The target is toxin Y4kP from Hyphomicrobiales: MSDRRIRWTLRALRRLDEIGAHIEQDNPAAAARVISRIVSAADMLVEQPAIGRVGRIKGTREAVLSDISYIIAYRVGRDIEILTIIHTSRRWPSAL

The starting nanobody, numbered sequentially along its chain, is: EVQLVESGGGLVQAGGSLRLSCVASGIEEEPIMMAWYRQPPGNERDWVATIVRHWTSYADSVKGRFTVSRDNAKNTLYLQMNSLEPEDTATYYCWDYYTRIWGQGTLVTVSS

The two are predicted to dock like this:
């Protein structure tokens, strides 16, 4: 069992809210599924912090959710820190 | 000062139901993302359920039996627990992902 906790940055929380709100405009059931998928994937990182690939930005990792076209950018330290959520078709940020 | 206070725990027979409450005080804005965790006796805290605005997520072990909800007017997070099993025995904590604050916990004991 892991002692690790999950932490969400303000940026990541706002991204999650924006993603859900955007999808919900046209498809409320899809919004619920996508948010649930992202949250569940983030919680799994506590158990398996190395499951994501080495991230594009130094010191980060990326969990790719190809089924919904999102990437969780995160950092592994004492805790798992969720830095942001990026849609795969969007431009990669220069810093996290 | 920001505080989270859980209540509603107690002793219940297997198959029974309980509703837990978590009241948030000292906050200026509604928390976007909150969760319930539980700590079985002698074990680490396990994730139970998360709510983001009104979107909910559940651990597989509780899906279909537990429902998380909240009343923003009362700054209260709820956990409705149905079809309780002895394995659900734990201290239940609410968690705010932004302020990173835990409540004190409320003990749920499910007897067989």
């Amino acid at each position: 069992m892991s002692d690790r906790r999950i932490r969400w940055t303000l940026r990541a929380l706002r991204r999650l809210d924006e993603i859900g709100a955007h999808i919900e405009q046209d498809n409320p059931a899809a919004a619920a599924r996508v948010i649930s998928r992202i949250v569940s994937a983030a919680d799994m990182l506590v158990e398996q912090p190395a499951i994501g690939r080495v991230g594009r930005i130094k010191g980060t990792r990326e969990a790719v959710l190809s089924d919904i076209s999102y990437i969780i950018a995160y950092r592994v330290g004492r805790d798992i820190e969720i830095l942001t959520i990026i849609h795969t078709s969007r431009r990669w940020p220069s810093a996290l | 000062e920001v505080q989270l206070v859980e209540s509603g725990g107690g002793l219940v027979q297997a198959g029974g139901s309980l509703r837990l409450s978590c009241v948030a005080s000292g906050i200026e804005e509604e928390p976007i993302m909150m969760a319930w965790y539980r700590q079985p006796p002698g074990n680490e805290r396990d994730w139970v359920a998360t709510i983001v605005r009104h979107w909910t997520s559940y651990a597989d072990s509780v899906k279909g039996r537990f429902t998380v909800s909240r009343d923003n007017a009362k700054n209260t997070l709820y956990l409705q627990m149905n079809s309780l099993e002895p394995e659900d025995t734990a201290t239940y904590y609410c968690w705010d992902y932004y302020t990173r604050i835990w409540g004190q916990g409320t003990l749920v004991t499910v007897s067989s």

Every structure and effect described here was predicted, and none was measured.

The first design made the nanobody substitutions R53->L and H54->Y in CDR2 and Y97->L in CDR3. The old residues had, respectively, a salt bridge to target D17, a hydrogen bond to target E24 and packing against target I6 and W8. It ranked about level with the start, which remained the parent sequence. The nanobody docked differently, with L53 against target L13 and backbone hydrogen bonds to target D17, perhaps offsetting the lost contacts.

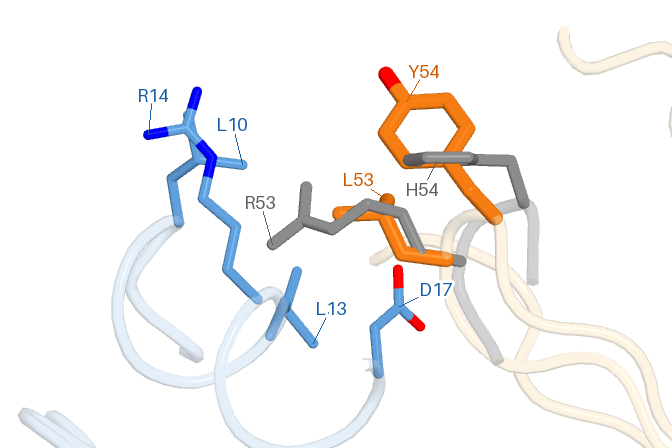
R53->L and H54->Y near target L13 and D17, superimposed with old side chains gray, new ones orange and target residues blue. Each close-up shows one of several predicted models, with close polar atoms joined by dashes; the description keeps to bonds found in a majority of the models.

W55->K replaced a ring that lay across target G20, A21, A32 and I35 and hydrogen-bonded to target E24, while T56->L changed a residue grazing target S36. Binding was predicted to be worse. K55 formed a salt bridge with target E24, and L56 made no lasting contact. A flexible lysine may cover this helical surface less well than a ring.

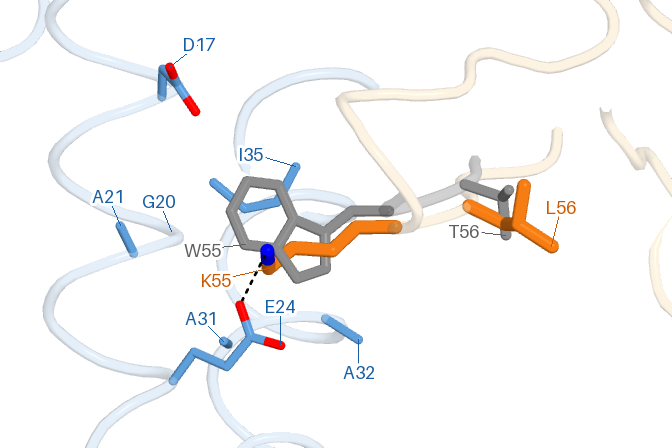
W55->K and T56->L near target G20, E24 and I35.

S57->N, W95->F and Y97->W came together. Binder S57 had rested on target S36 and V39, W95 had brushed target I6, and Y97 had met target I6 and W8. The ranking hardly moved. N57 hydrogen-bonded to target S36 and S40, W97 kept the tyrosine's partners, and F95 had none. Packing gains and losses elsewhere may have cancelled.

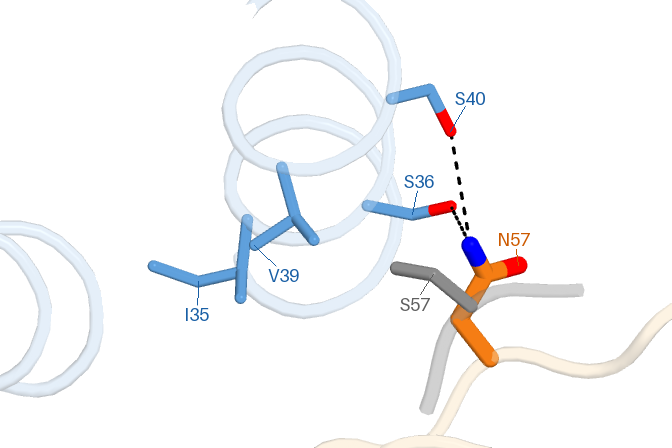
S57->N near target S36, V39 and S40.

M33->L altered a CDR1 residue touching target W8, L13, L16 and V39, and W55->F shrank the ring beside target E24. The design was expected to bind about as well as the parent sequence. In a shifted pose, both kept most of their partners, suggesting that hydrophobic coverage mattered more than tryptophan's hydrogen bond.

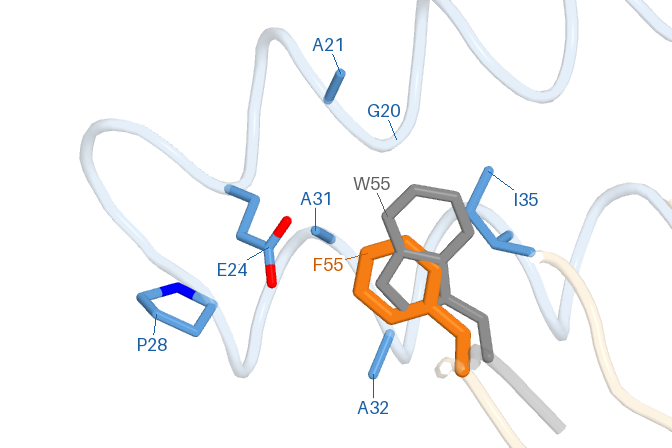
W55->F near target G20, E24, A32 and I35.

The same positions took M33->Y and W55->S, joined by Y98->W at a residue contacting target L10 and L13. This design ranked far lower. No reliable binding arrangement emerged, so contacts could not explain the drop.

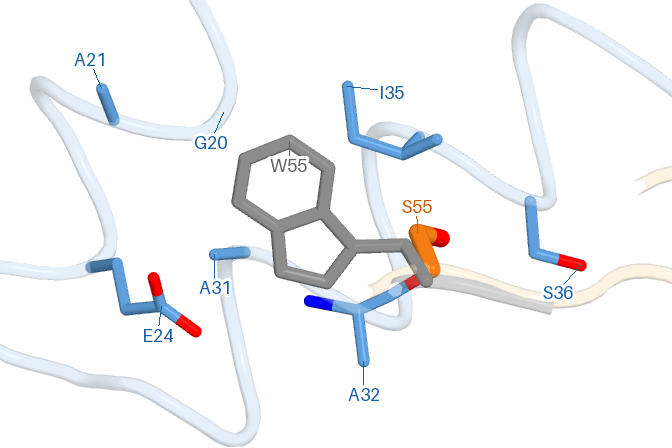
W55->S overlaid on the parent's pose, near target E24 and I35.

W55->T and Y97->Q removed two rings, one from the target helices around G20 and I35, the other from target strand residues I6 and W8. A far weaker binder was expected. The nanobody reoriented, putting T55 on that strand and Q97 loosely against the helices. Losing both rings may have left too little to hold the original pose.

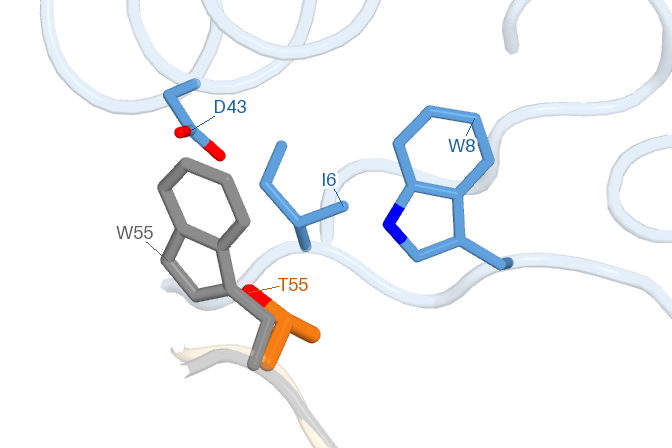
W55->T near target I6 and W8, with the binders superimposed.

Next came P31->S, H54->R and S57->I. Binder P31 had no stable contact, H54 hydrogen-bonded to target E24, and S57 touched target S36 and V39. The design was predicted to bind better and became the parent sequence. S31 stayed unengaged, R54 formed a salt bridge with target E24, and I57 offered serine's partners a larger nonpolar surface. Binder E29 also paired with target R14, and binder I32 reached target L13 and R14, though some other packing was lost. Charge pairing and burial plausibly helped, but no substitution was tested alone.

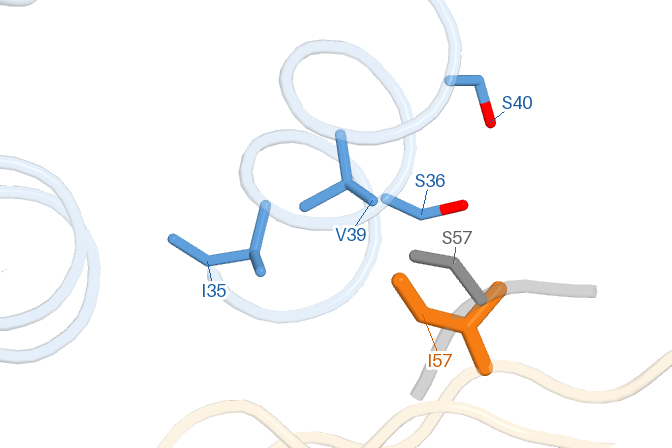
S57->I near target I35, S36 and V39.

R53->A, I57->L and Y97->N changed the residues meeting target D17, target S36 and V39, and target W8, respectively. The result ranked far below the new parent sequence. The pose shifted: A53 lost contact, L57 moved to target A32 and R33, and N97 hydrogen-bonded to target D43. Giving up a salt bridge and a ring together may have let the nanobody slide.

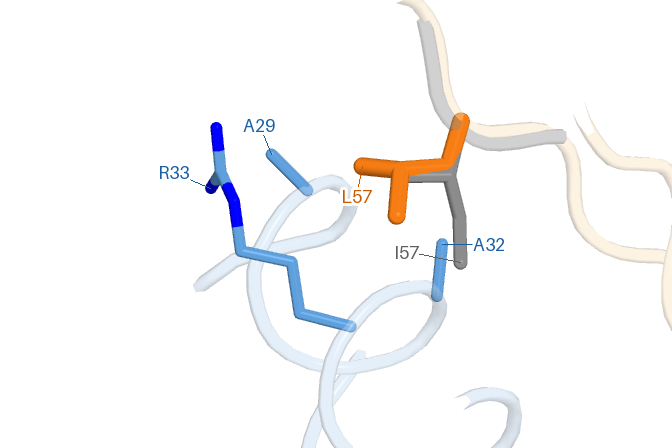
I57->L near target A32 and R33, with the binders superimposed.

R54->H reverted the partner of target E24, and Y98->I replaced the ring on target L10 and L13. With them, R100->Y removed an arginine paired with target D79 but close to the like-charged target R7. This was expected to be a weaker binder. Both salt bridges became hydrogen bonds, and I98 touched only target L13. The lost charge pairs were a possible cause.

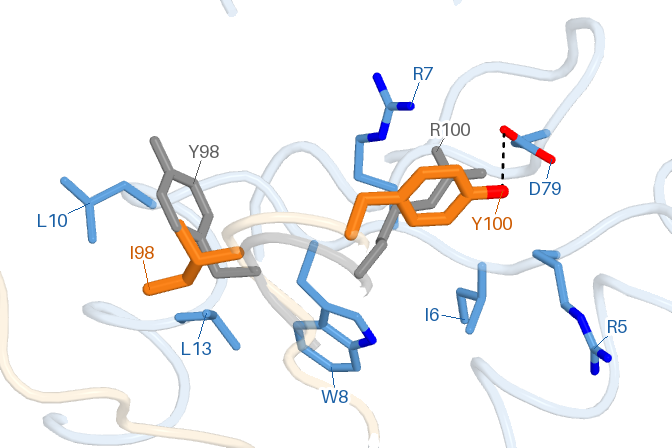
R100->Y and Y98->I near target R7, L13 and D79.

Another design combined I32->L, V52->P and Y97->F. Binder I32 had lain against target L13 and R14, V52 against target L16 and I35, and Y97 against target W8. It was predicted to bind far worse. All three kept their partners, and only the contact between binder M33 and target V39 disappeared, which explains little. Proline might have strained the CDR2 backbone.

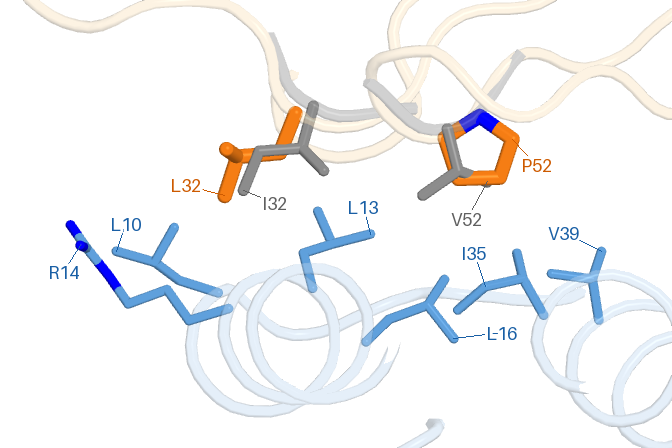
V52->P and I32->L near target L13, R14, L16 and I35.

W55->T again removed the ring spanning the target helices, now with R100->N at the residue beside target R7 and D79. Predicted binding was essentially unchanged, and the parent sequence was kept. T55 touched just target A32 and I35, and N100 skimmed target R7. However, binder R53 spread onto target G20, A21 and E24, possibly standing in for the tryptophan.

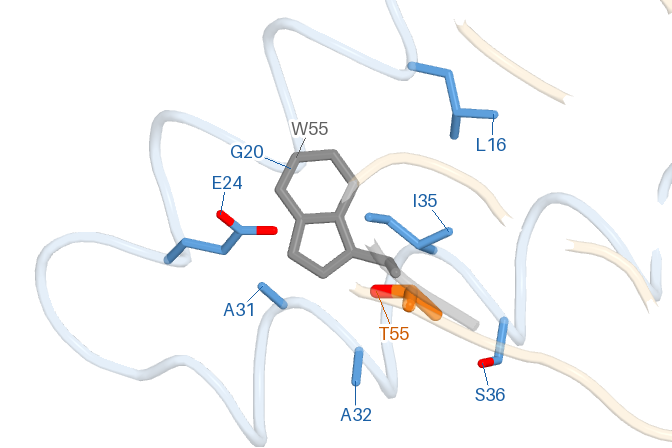
W55->T near target G20, E24, A32 and I35.

R53->S shortened the salt-bridge partner of target D17, and Y98->P replaced the tyrosine on target L10 and L13. The design ranked higher and became the parent sequence. S53 hydrogen-bonded to target D17, and P98 sat against target L13. Binder R100 gained a hydrogen bond to the backbone of target I6, while binder E29 lost its salt bridge. Proline may have steadied CDR3 against the target strand, although its effect could not be separated from the serine's.

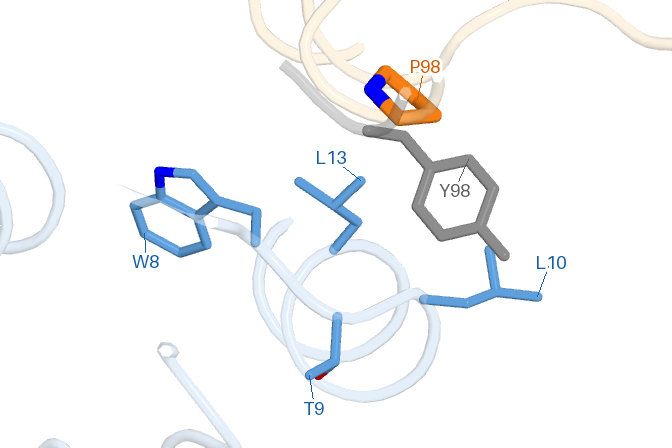
Y98->P near target W8, L10 and L13.

R54->T, W55->T and I57->L altered the CDR2 stretch that held target E24 and covered helical residues including target I35 and V39. A weaker binder was expected. The nanobody docked differently, with T54 hydrogen-bonding to target R5 and the other two making only glancing contacts. The loop had probably lost too much of its grip on the helices.

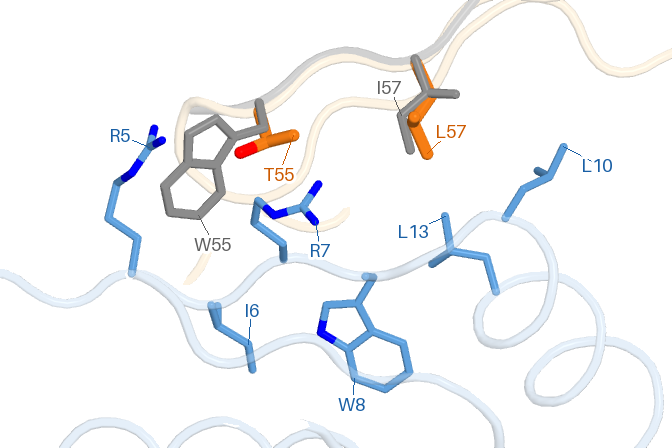
W55->T and I57->L near target I6, W8 and L13, with the binders superimposed.

I32->Y and R54->Y put tyrosines in place of the residue on target L13 and R14 and the one paired with target E24. The design ranked far lower. Its placement was too uncertain to interpret, leaving added bulk and lost charge as guesses.

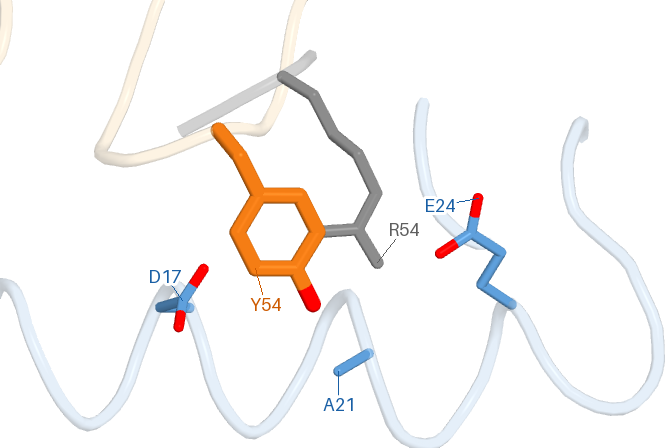
R54->Y near target D17, A21 and E24.

M33->Y, W55->I and R100->E changed the methionine on target W8, L13 and V39, the ring across the target helices, and the arginine engaging target I6, R7 and D79. Binding was predicted to be far worse. No dependable pose was found, though glutamate could have repelled target D79 and tyrosine could have crowded the methionine's site.

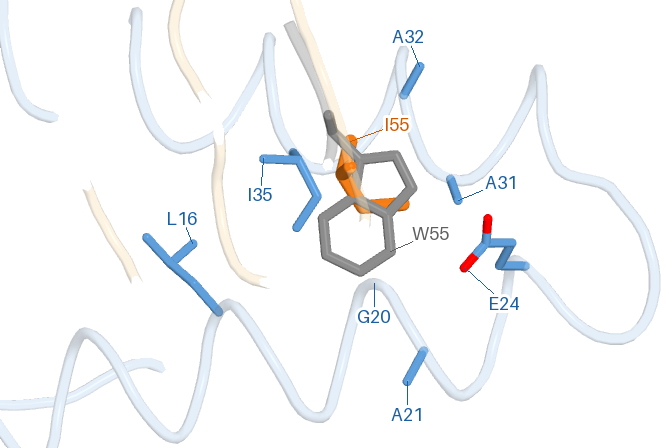
W55->I near target G20, E24 and I35.

M33->V and W55->I replaced the same methionine and ring, while Y97->W enlarged the residue on target W8. This too was expected to be a far weaker binder. The nanobody could not be placed with confidence; perhaps two shorter, branched side chains left too much surface uncovered.

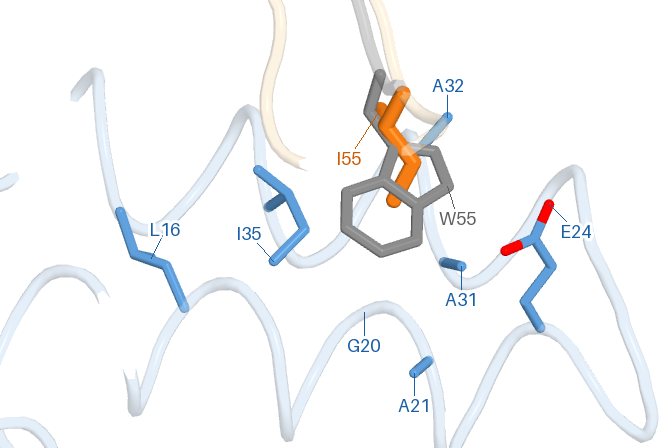
W55->I near target L16, A21, A32 and I35.

The best design carried P31->S, R53->S, H54->R, S57->I and Y98->P, had a confidently modelled interface and ranked far higher than the start: EVQLVESGGGLVQAGGSLRLSCVASGIEEESIMMAWYRQPPGNERDWVATIVSRWTIYADSVKGRFTVSRDNAKNTLYLQMNSLEPEDTATYYCWDYPTRIWGQGTLVTVSS

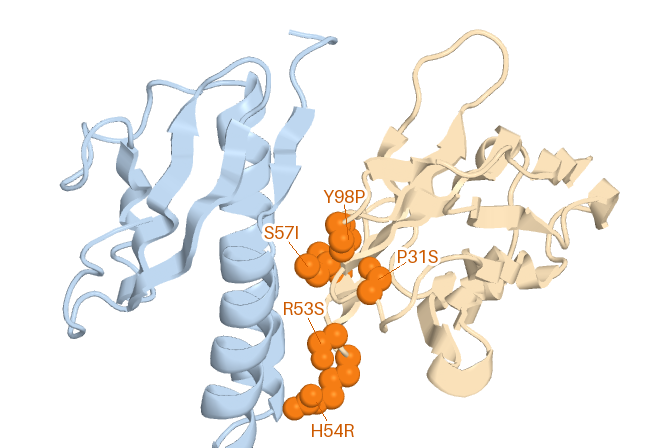
The final complex, with the target pale blue, the nanobody pale orange and side chains that differ from the start as orange spheres.

Against this target, the predictions favor a hydrophobic core with polar partners for the acidic residues around it. Binder I32, M33, V52, I57 and P98 supplied nonpolar cover for target L13, L16, I35 and V39, binder Y97 met target W8, and binder W55 lay over the small residues of the target helices. Around them, the favored choices were serine at binder position 53 for target D17 and arginine at 54 for target E24. Binder R100 suited target D79 but was replaceable in one design.

The predictions argue against removing several anchors together. Binder W55 could become phenylalanine, or threonine when binder R53 covered for it, but every other design replacing it ranked lower. Tyrosine or valine at binder position 33, tyrosine at 32, proline at 52, an amide side chain at 97 and glutamate at 100 appeared only in designs predicted to bind far worse. They are best avoided, though each came with other substitutions that may share the blame.